Side-chain replacements in a nanobody against an archaeal FeoA family protein

The target was a FeoA family protein from Archaea: MEKTLLELEPGMQGAIARFIGNPGFIRKLRTIGIREGKNLTVVTRHPLGGPVVIEVDGREVTLGRGMAVRVVVDVAA

The starting nanobody, numbered sequentially rather than by an antibody scheme, was: QLQLQESGPGLVKPSETLSLTCTVSGGSVRDILSYWGWIRQPPGKGLEWIGHIFASGTTYYNPSLENRVTISVDTSKNQFSLKLSSVTAADTAVYYCARVDLEDPGDGGKLYRGQGTLVTVSS

Here is the predicted structure of the unmutated complex.
Amino acid sequence: MEKTLLELEPGMQGAIARFIGNPGFIRKLRTIGIREGKNLTVVTRHPLGGPVVIEVDGREVTLGRGMAVRVVVDVAA
Amino acid sequence: QLQLQESGPGLVKPSETLSLTCTVSGGSVRDILSYWGWIRQPPGKGLEWIGHIFASGTTYYNPSLENRVTISVDTSKNQFSLKLSSVTAADTAVYYCARVDLEDPGDGGKLYRGQGTLVTVSS
């Protein structure tokens, strides 16, 4: 099932399915290694919707909630 | 334009369940770029976050309340709700429903709040 990255709990894993945003925004995400088909693991998040830290390809990336809500993740149902 | 309207009983007896509904117009609870929440303000005190829910049904609750709180969404009625069980006088407050709108990726979100409804817990 699809969820936004912002709603995932620490330790959850999923495949990046798609992005919500204009091409420039999507290119920015891809430049930092956040691409469709990549697997991610949520490392930490703030309970009130603050920044999300994920692991992709063995490295950590920090996303603000406006970016995180726009990363759609396929989480095994 | 977006409107958030709280509804529910204004008086609840101790030990019973406080139940409120937020009716959303001018927006959709299915919006994946928003999440929907409840906050409250006890008399003479600051705002307290109760919890929030995403369109998918995923919930996050204030740890101090999480054993007593349930937030749910009804997409067919474009509503979301709060149930707070086992209330005491300490739960007397003005309750607000709210939306955090993340439509603009360049800011940290925009908070929209209803006008609030006073709920008094009293015998």
């Amino acid at each position: 099932m699809e969820k936004t990255l912002l709603e995932l709990e620490p330790g959850m894993q999923g495949a990046i399915a798609r992005f919500i945003g204009n091409p420039g925004f999507i290119r920015k995400l891809r430049t930092i290694g956040i691409r469709e088909g990549k697997n991610l693991t949520v490392v930490t998040r703030h309970p009130l919707g603050g920044p999300v830290v994920i692991e992709v390809d063995g490295r950590e990336v920090t996303l603000g909630r406006g970016m995180a809500v726009r990363v759609v993740v396929d989480v095994a149902a | 334009q977006l409107q958030l309207q709280e509804s529910g009983p204004g008086l609840v007896k101790p030990s019973e369940t406080l139940s409120l509904t937020c009716t959303v117009s001018g927006g959709s609870v299915r919006d994946i770029l928003s999440y929907w929440g409840w906050i409250r303000q006890p008399p003479g005190k600051g705002l307290e976050w109760i919890g929030h829910i995403f369109a998918s049904g995923t919930t996050y609750y204030n740890p101090s309340l999480e054993n007593r709180v349930t937030i749910s969404v009804d997409t067919s009625k474009n509503q979301f709700s709060l149930k707070l069980s086992s209330v005491t006088a300490a739960d007397t407050a003005v309750y607000y429903c709210a939306r955090v709108d993340l439509e603009d990726p360049g800011d940290g979100g925009k908070l929209y709040r209803g006008q609030g409804t006073l709920v008094t817990v009293s015998s």

All structures and binding outcomes described here were predicted by computation, and none was measured.

The first design made the replacement E103N in the nanobody's CDR3 and was predicted to bind more tightly. Glutamate and asparagine both hydrogen-bonded to target R70 through their backbone, so the contacts did not explain the gain. This design became the baseline, the best so far and the one on which the next was built.

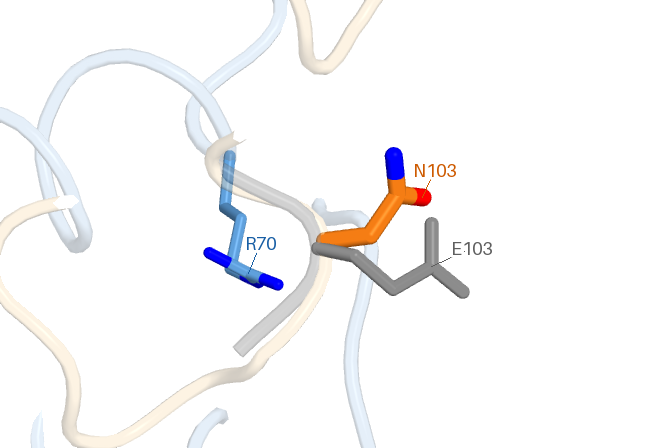
Binder replacement E103N beside target R70, with the old side chain in gray, the new one in orange and the target in blue. Dashes in these pictures mark polar contacts in a single prediction; the text goes by what most predictions agree on, which may be fewer bonds.

L102R, one position earlier in CDR3, was predicted to be severely damaging. The leucine had rested against target R65 and V69, with its backbone hydrogen-bonded to target R70. With arginine, no reliable model of the complex emerged. A positive charge was probably unwelcome so near the target's arginines, and the leucine's hydrophobic surface was probably missed. The baseline kept L102.

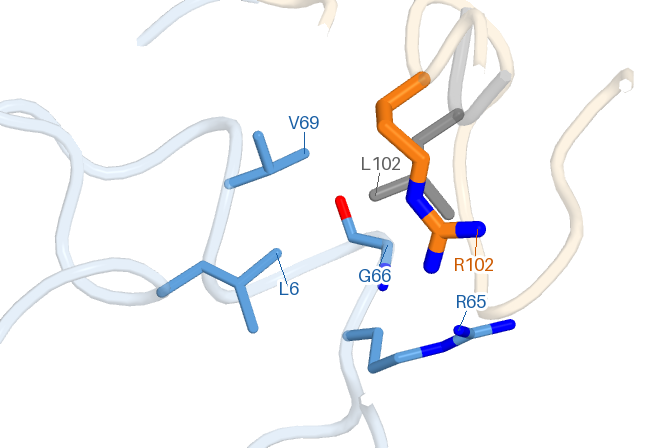
Binder replacement L102R with target L6, R65, G66 and V69.

In CDR1, Y35F was predicted to be tolerated, with essentially no change from the baseline. Either ring lay against target L6, but phenylalanine lacked the hydroxyl needed for the hydrogen bond to target R65. That bond apparently added little net benefit, as often happens when water can serve as a partner instead. With nothing gained, the tyrosine stayed.

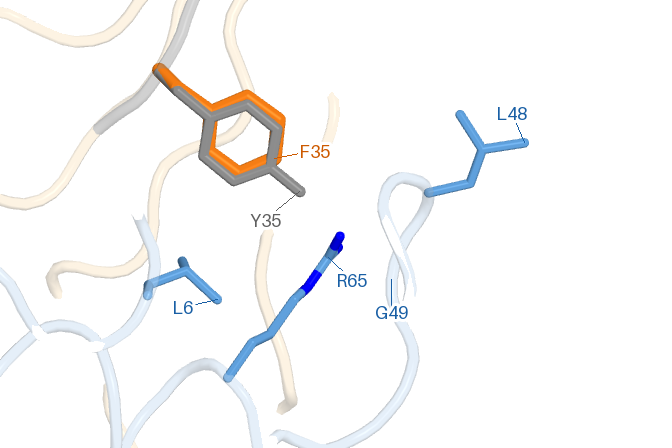
Binder replacement Y35F with target L6, L48, G49 and R65.

Predicted affinity was lower with I32N, also in CDR1. The isoleucine had packed against target I20, whereas the asparagine only grazed target V69. A polar amide was likely a poor substitute in a contact between aliphatic side chains, and the replacement was dropped.

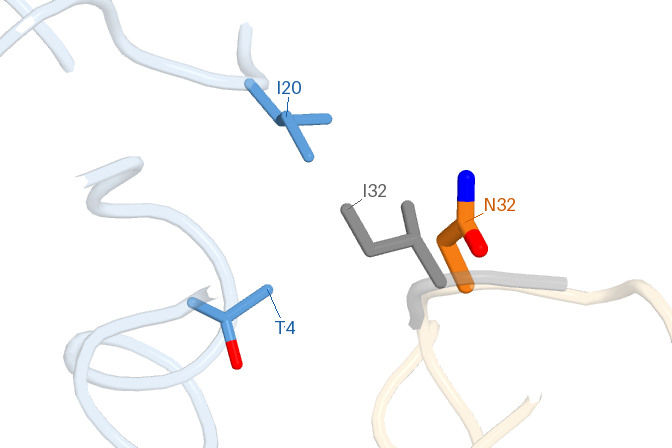
Binder replacement I32N near target T4 and I20.

The next design, L102N in CDR3, was strongly disfavored by the calculation. Where leucine had covered target R65 and V69, asparagine left the nanobody without a dependable placement on the target. Since a neutral polar residue fared as badly as arginine, charge alone seemed an insufficient explanation at this position, and the loss of nonpolar packing was the likelier common cause. Leucine was again retained.

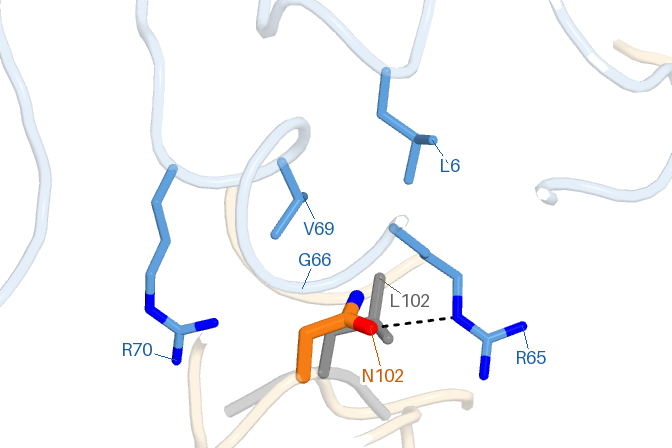
Binder replacement L102N with target L6, R65, G66, V69 and R70.

With F54N in CDR2, the nanobody was predicted to bind far more weakly. The phenylalanine had lain across the helical target residues L6 and E7, and the asparagine variant could not be placed with confidence. A small amide presumably could not supply the broad nonpolar face of the ring, which remained in the baseline.

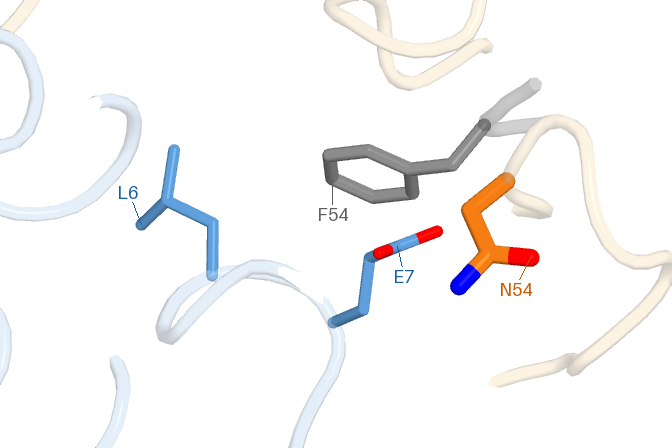
Binder replacement F54N beside target L6 and E7.

L102Y in CDR3 was predicted to be advantageous. Tyrosine preserved the leucine's packing on target R65 and V69 and the backbone hydrogen bond to target R70. It also reached target L6 and G66 and formed a hydrogen bond with R65. Its neighbors adjusted: binder D107 gained a backbone-to-backbone hydrogen bond with target G66, binder Y35 lost contact with target L6, and binder G108 lost its backbone bond to target R65. The ring seemed to extend the nonpolar coverage that leucine had offered while adding a polar contact. The baseline now carried E103N and L102Y.

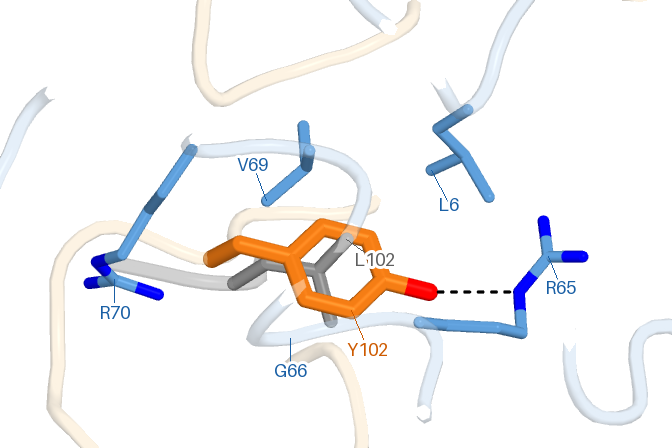
Binder replacement L102Y with target L6, R65, G66, V69 and R70.

The CDR2 replacement Y60E was favored by the calculation. Tyrosine had packed against target E7, E9 and R45, hydrogen-bonding to R45 and to the backbone of E7. Glutamate instead formed a salt bridge with target R45 and touched target P47. It also sat near the negative charge of target E9, but the salt bridge apparently outweighed that repulsion. Y60E joined the baseline.

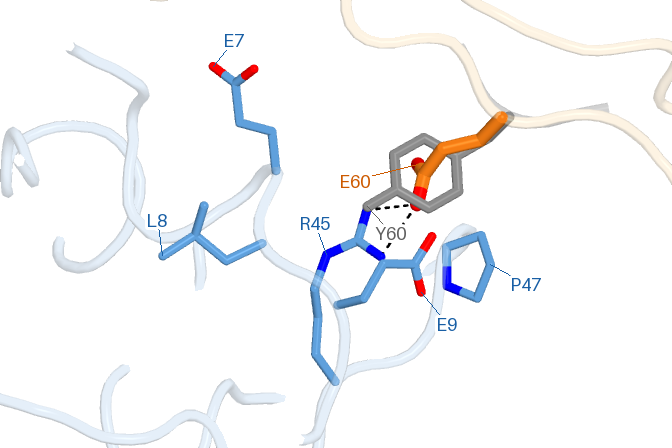
Binder replacement Y60E with target E7, L8, E9, R45 and P47.

L33F in CDR1 gave a much lower predicted affinity and was discarded. Phenylalanine contacted the same target residues as leucine, namely I20, V69 and R70. However, the adjacent binder I32 lost its packing on target T4 and I20, even as binder P105 came against target R70 and binder E60 was no longer close to target E9. The bulkier ring may have propped this part of CDR1 away from the surface.

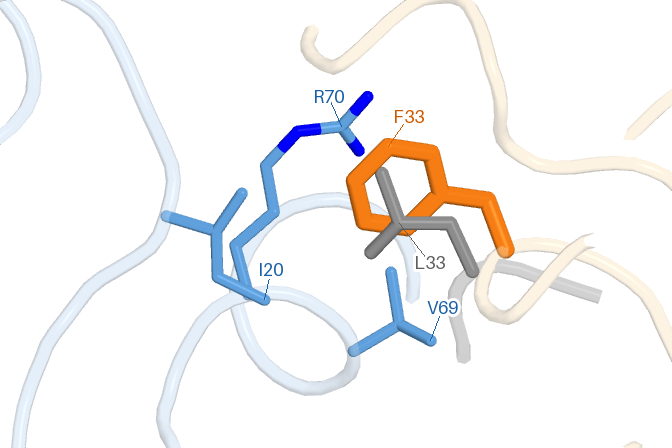
Binder replacement L33F with target I20, V69 and R70.

T58Y in CDR2 was predicted to be highly damaging. Threonine had hydrogen-bonded to target K3 and E7 while packing against E7. Tyrosine lay on target E7 and E9 and bonded to target R45, but gave up the original hydrogen bonds. Elsewhere, binder Y102 lost contact with target L6, binder N103 lost its backbone bond to target R70, and binder E60 no longer approached target E9. The long side chain probably shifted the interface as well as misplacing the hydroxyl, and threonine was kept.

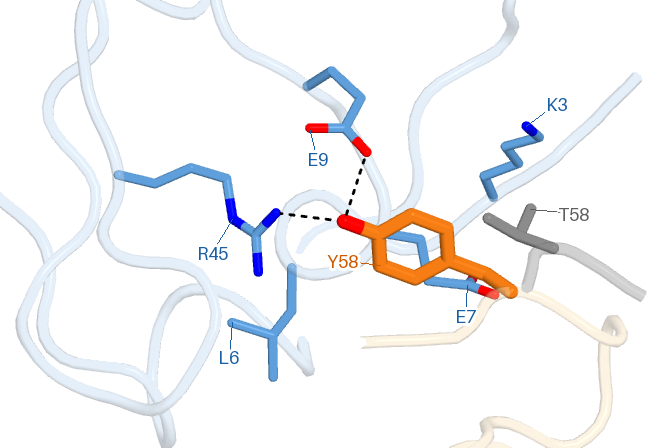
Binder replacement T58Y with target K3, L6, E7, E9 and R45.

W36N in CDR1 left predicted affinity about the same. Neither tryptophan nor asparagine made a persistent contact with the target, which was consistent with the lack of effect. The baseline was unchanged.

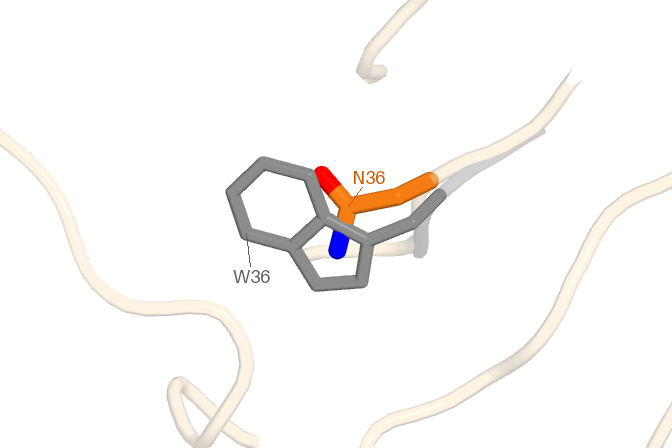
Binder replacement W36N, with no target residue near enough to be drawn.

N103Y in CDR3 was predicted to be tolerated, without any clear advantage, and asparagine stayed. The backbone hydrogen bond to target R70 persisted, as it had with glutamate and asparagine. A contact made through the main chain could plausibly accommodate very different side chains, although this still left the earlier gain over glutamate unexplained.

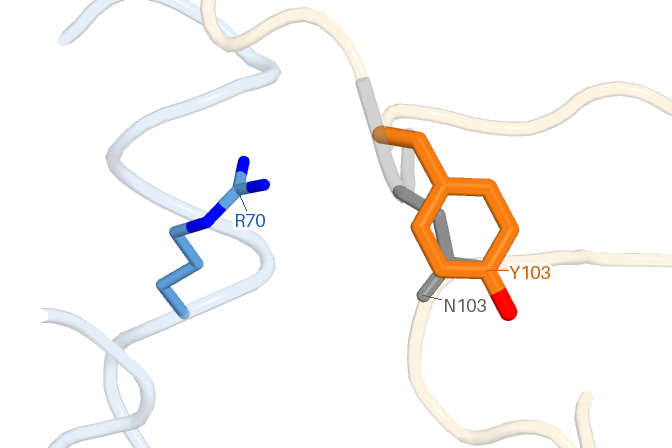
Binder replacement N103Y beside target R70.

The design carrying L33W in CDR1 was predicted to bind much more weakly and was set aside. Leucine had fitted among target I20, V69 and R70, whereas tryptophan yielded no trustworthy bound structure. Taken with the phenylalanine result, this suggested a site with too little room for an aromatic ring.

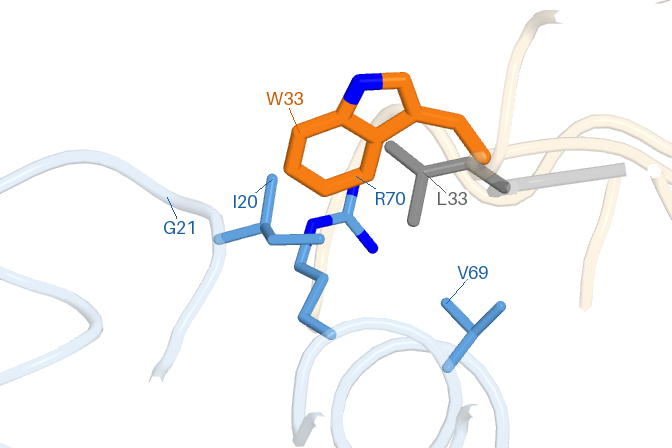
Binder replacement L33W with target I20, G21, V69 and R70.

E60R reversed a charge in CDR2 and was disfavored by the calculation. The arginine formed a salt bridge with target E9, packed on target E7 and R45, and hydrogen-bonded to the target backbone at L6, E7 and L8. Yet it forfeited glutamate's salt bridge to target R45 and brought a positive charge close to both that residue and target R65. Binder W49 also lost contact with target P47. The charge of the surroundings seemed to matter more than the added hydrogen bonds, and glutamate stayed.

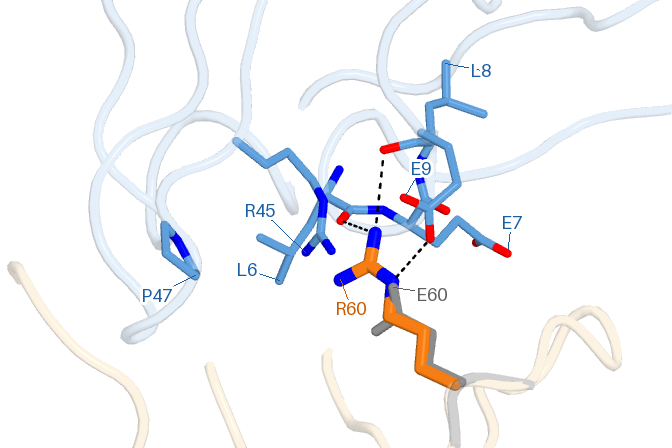
Binder replacement E60R with target L6, E7, L8, E9, R45 and P47.

For L33Y in CDR1, predicted affinity was far lower. In place of leucine's packing on target I20, V69 and R70, there was no convincing arrangement of the complex to inspect. Tyrosine presumably met the same difficulty of shape as the other rings, and it was not adopted.

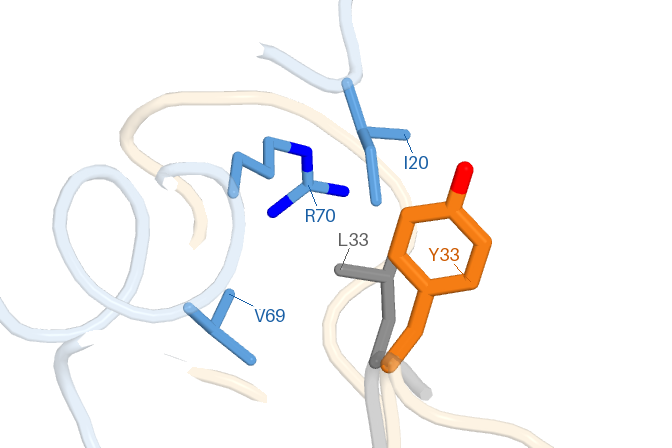
Binder replacement L33Y with target I20, V69 and R70.

L33R, at the same position, was predicted to be very damaging. Of leucine's packing partners, arginine retained only target V69, and its charge lay close to that of target R70. Binder Y35 lost its hydrogen bond to target R65 and binder W49 left target P47, while binder P105 settled against target F25 and R70. Repulsion probably compounded a poor fit in a site suited to a compact hydrophobic residue. The baseline kept its leucine.

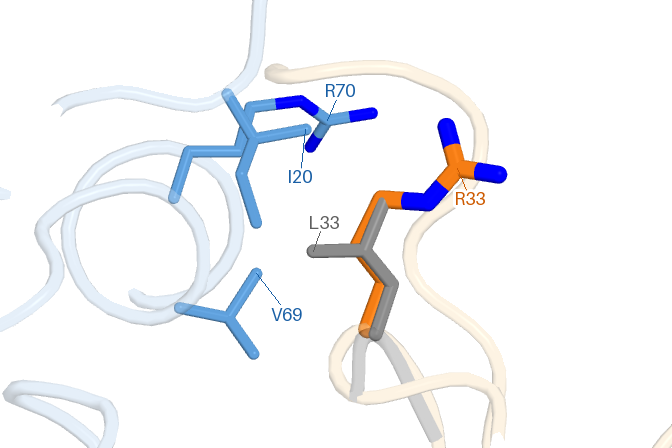
Binder replacement L33R with target I20, V69 and R70.

D104E in CDR3 was predicted to be neutral. Aspartate and glutamate each only brushed target R70, so lengthening the acidic side chain created no new interaction. The replacement was not carried forward.

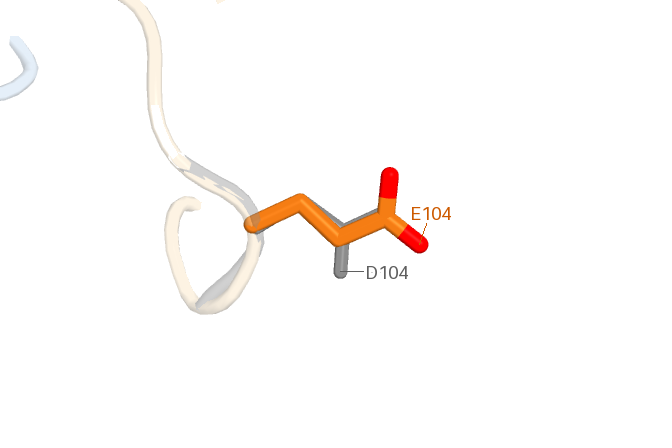
Binder replacement D104E, with no target residue close enough to be shown.

K110P in CDR3 was heavily disfavored by the calculation, and lysine was retained. Neither residue had a lasting contact with the target, so the interface offered no direct explanation. Proline restricts the backbone and lacks an amide hydrogen, and it may have disturbed the loop that presented binder Y102, N103 and D107.

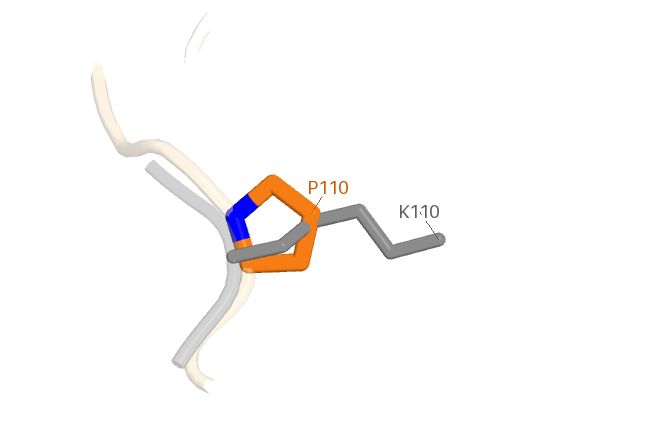
Binder replacement K110P, with no target residue near enough to appear.

The best design overall combined Y60E, L102Y and E103N, had a confidently modelled interface, and was predicted to bind far more tightly than the starting nanobody: QLQLQESGPGLVKPSETLSLTCTVSGGSVRDILSYWGWIRQPPGKGLEWIGHIFASGTTEYNPSLENRVTISVDTSKNQFSLKLSSVTAADTAVYYCARVDYNDPGDGGKLYRGQGTLVTVSS

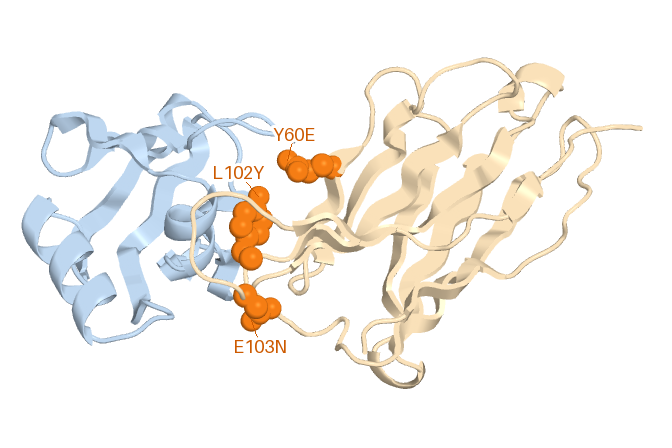
The whole final complex, with the target in pale blue, the binder in pale orange and the side chains that differ from the start as orange spheres.

Taken together, the predictions favored a binder that covered the target's nonpolar residues L6, I20 and V69 with side chains of matching shape. In CDR1 that meant isoleucine at 32 and leucine at 33, the latter preferred to every larger residue tried. In CDR2 it meant keeping the ring of F54 over target L6 and E7. At binder position 102, nonpolar surface appeared essential, and tyrosine, which also hydrogen-bonded to target R65, was favored over leucine.

Among the polar contacts, the predictions favored a short hydrogen-bonding threonine at binder position 58, facing target K3 and E7, and an acidic residue at binder position 60, paired with target R45. Binder position 103 met target R70 through its backbone, with asparagine preferred to glutamate and tyrosine doing about as well as asparagine. Binder positions 35, 36 and 104 tolerated the replacement tried at each. The changes the predictions argued against in the binder were asparagine at the packing positions 32, 54 and 102, aromatic bulk at 33 or 58, proline at 110 in CDR3, and positive charge at 33, 60 or 102, near the target's arginines R45, R65 and R70.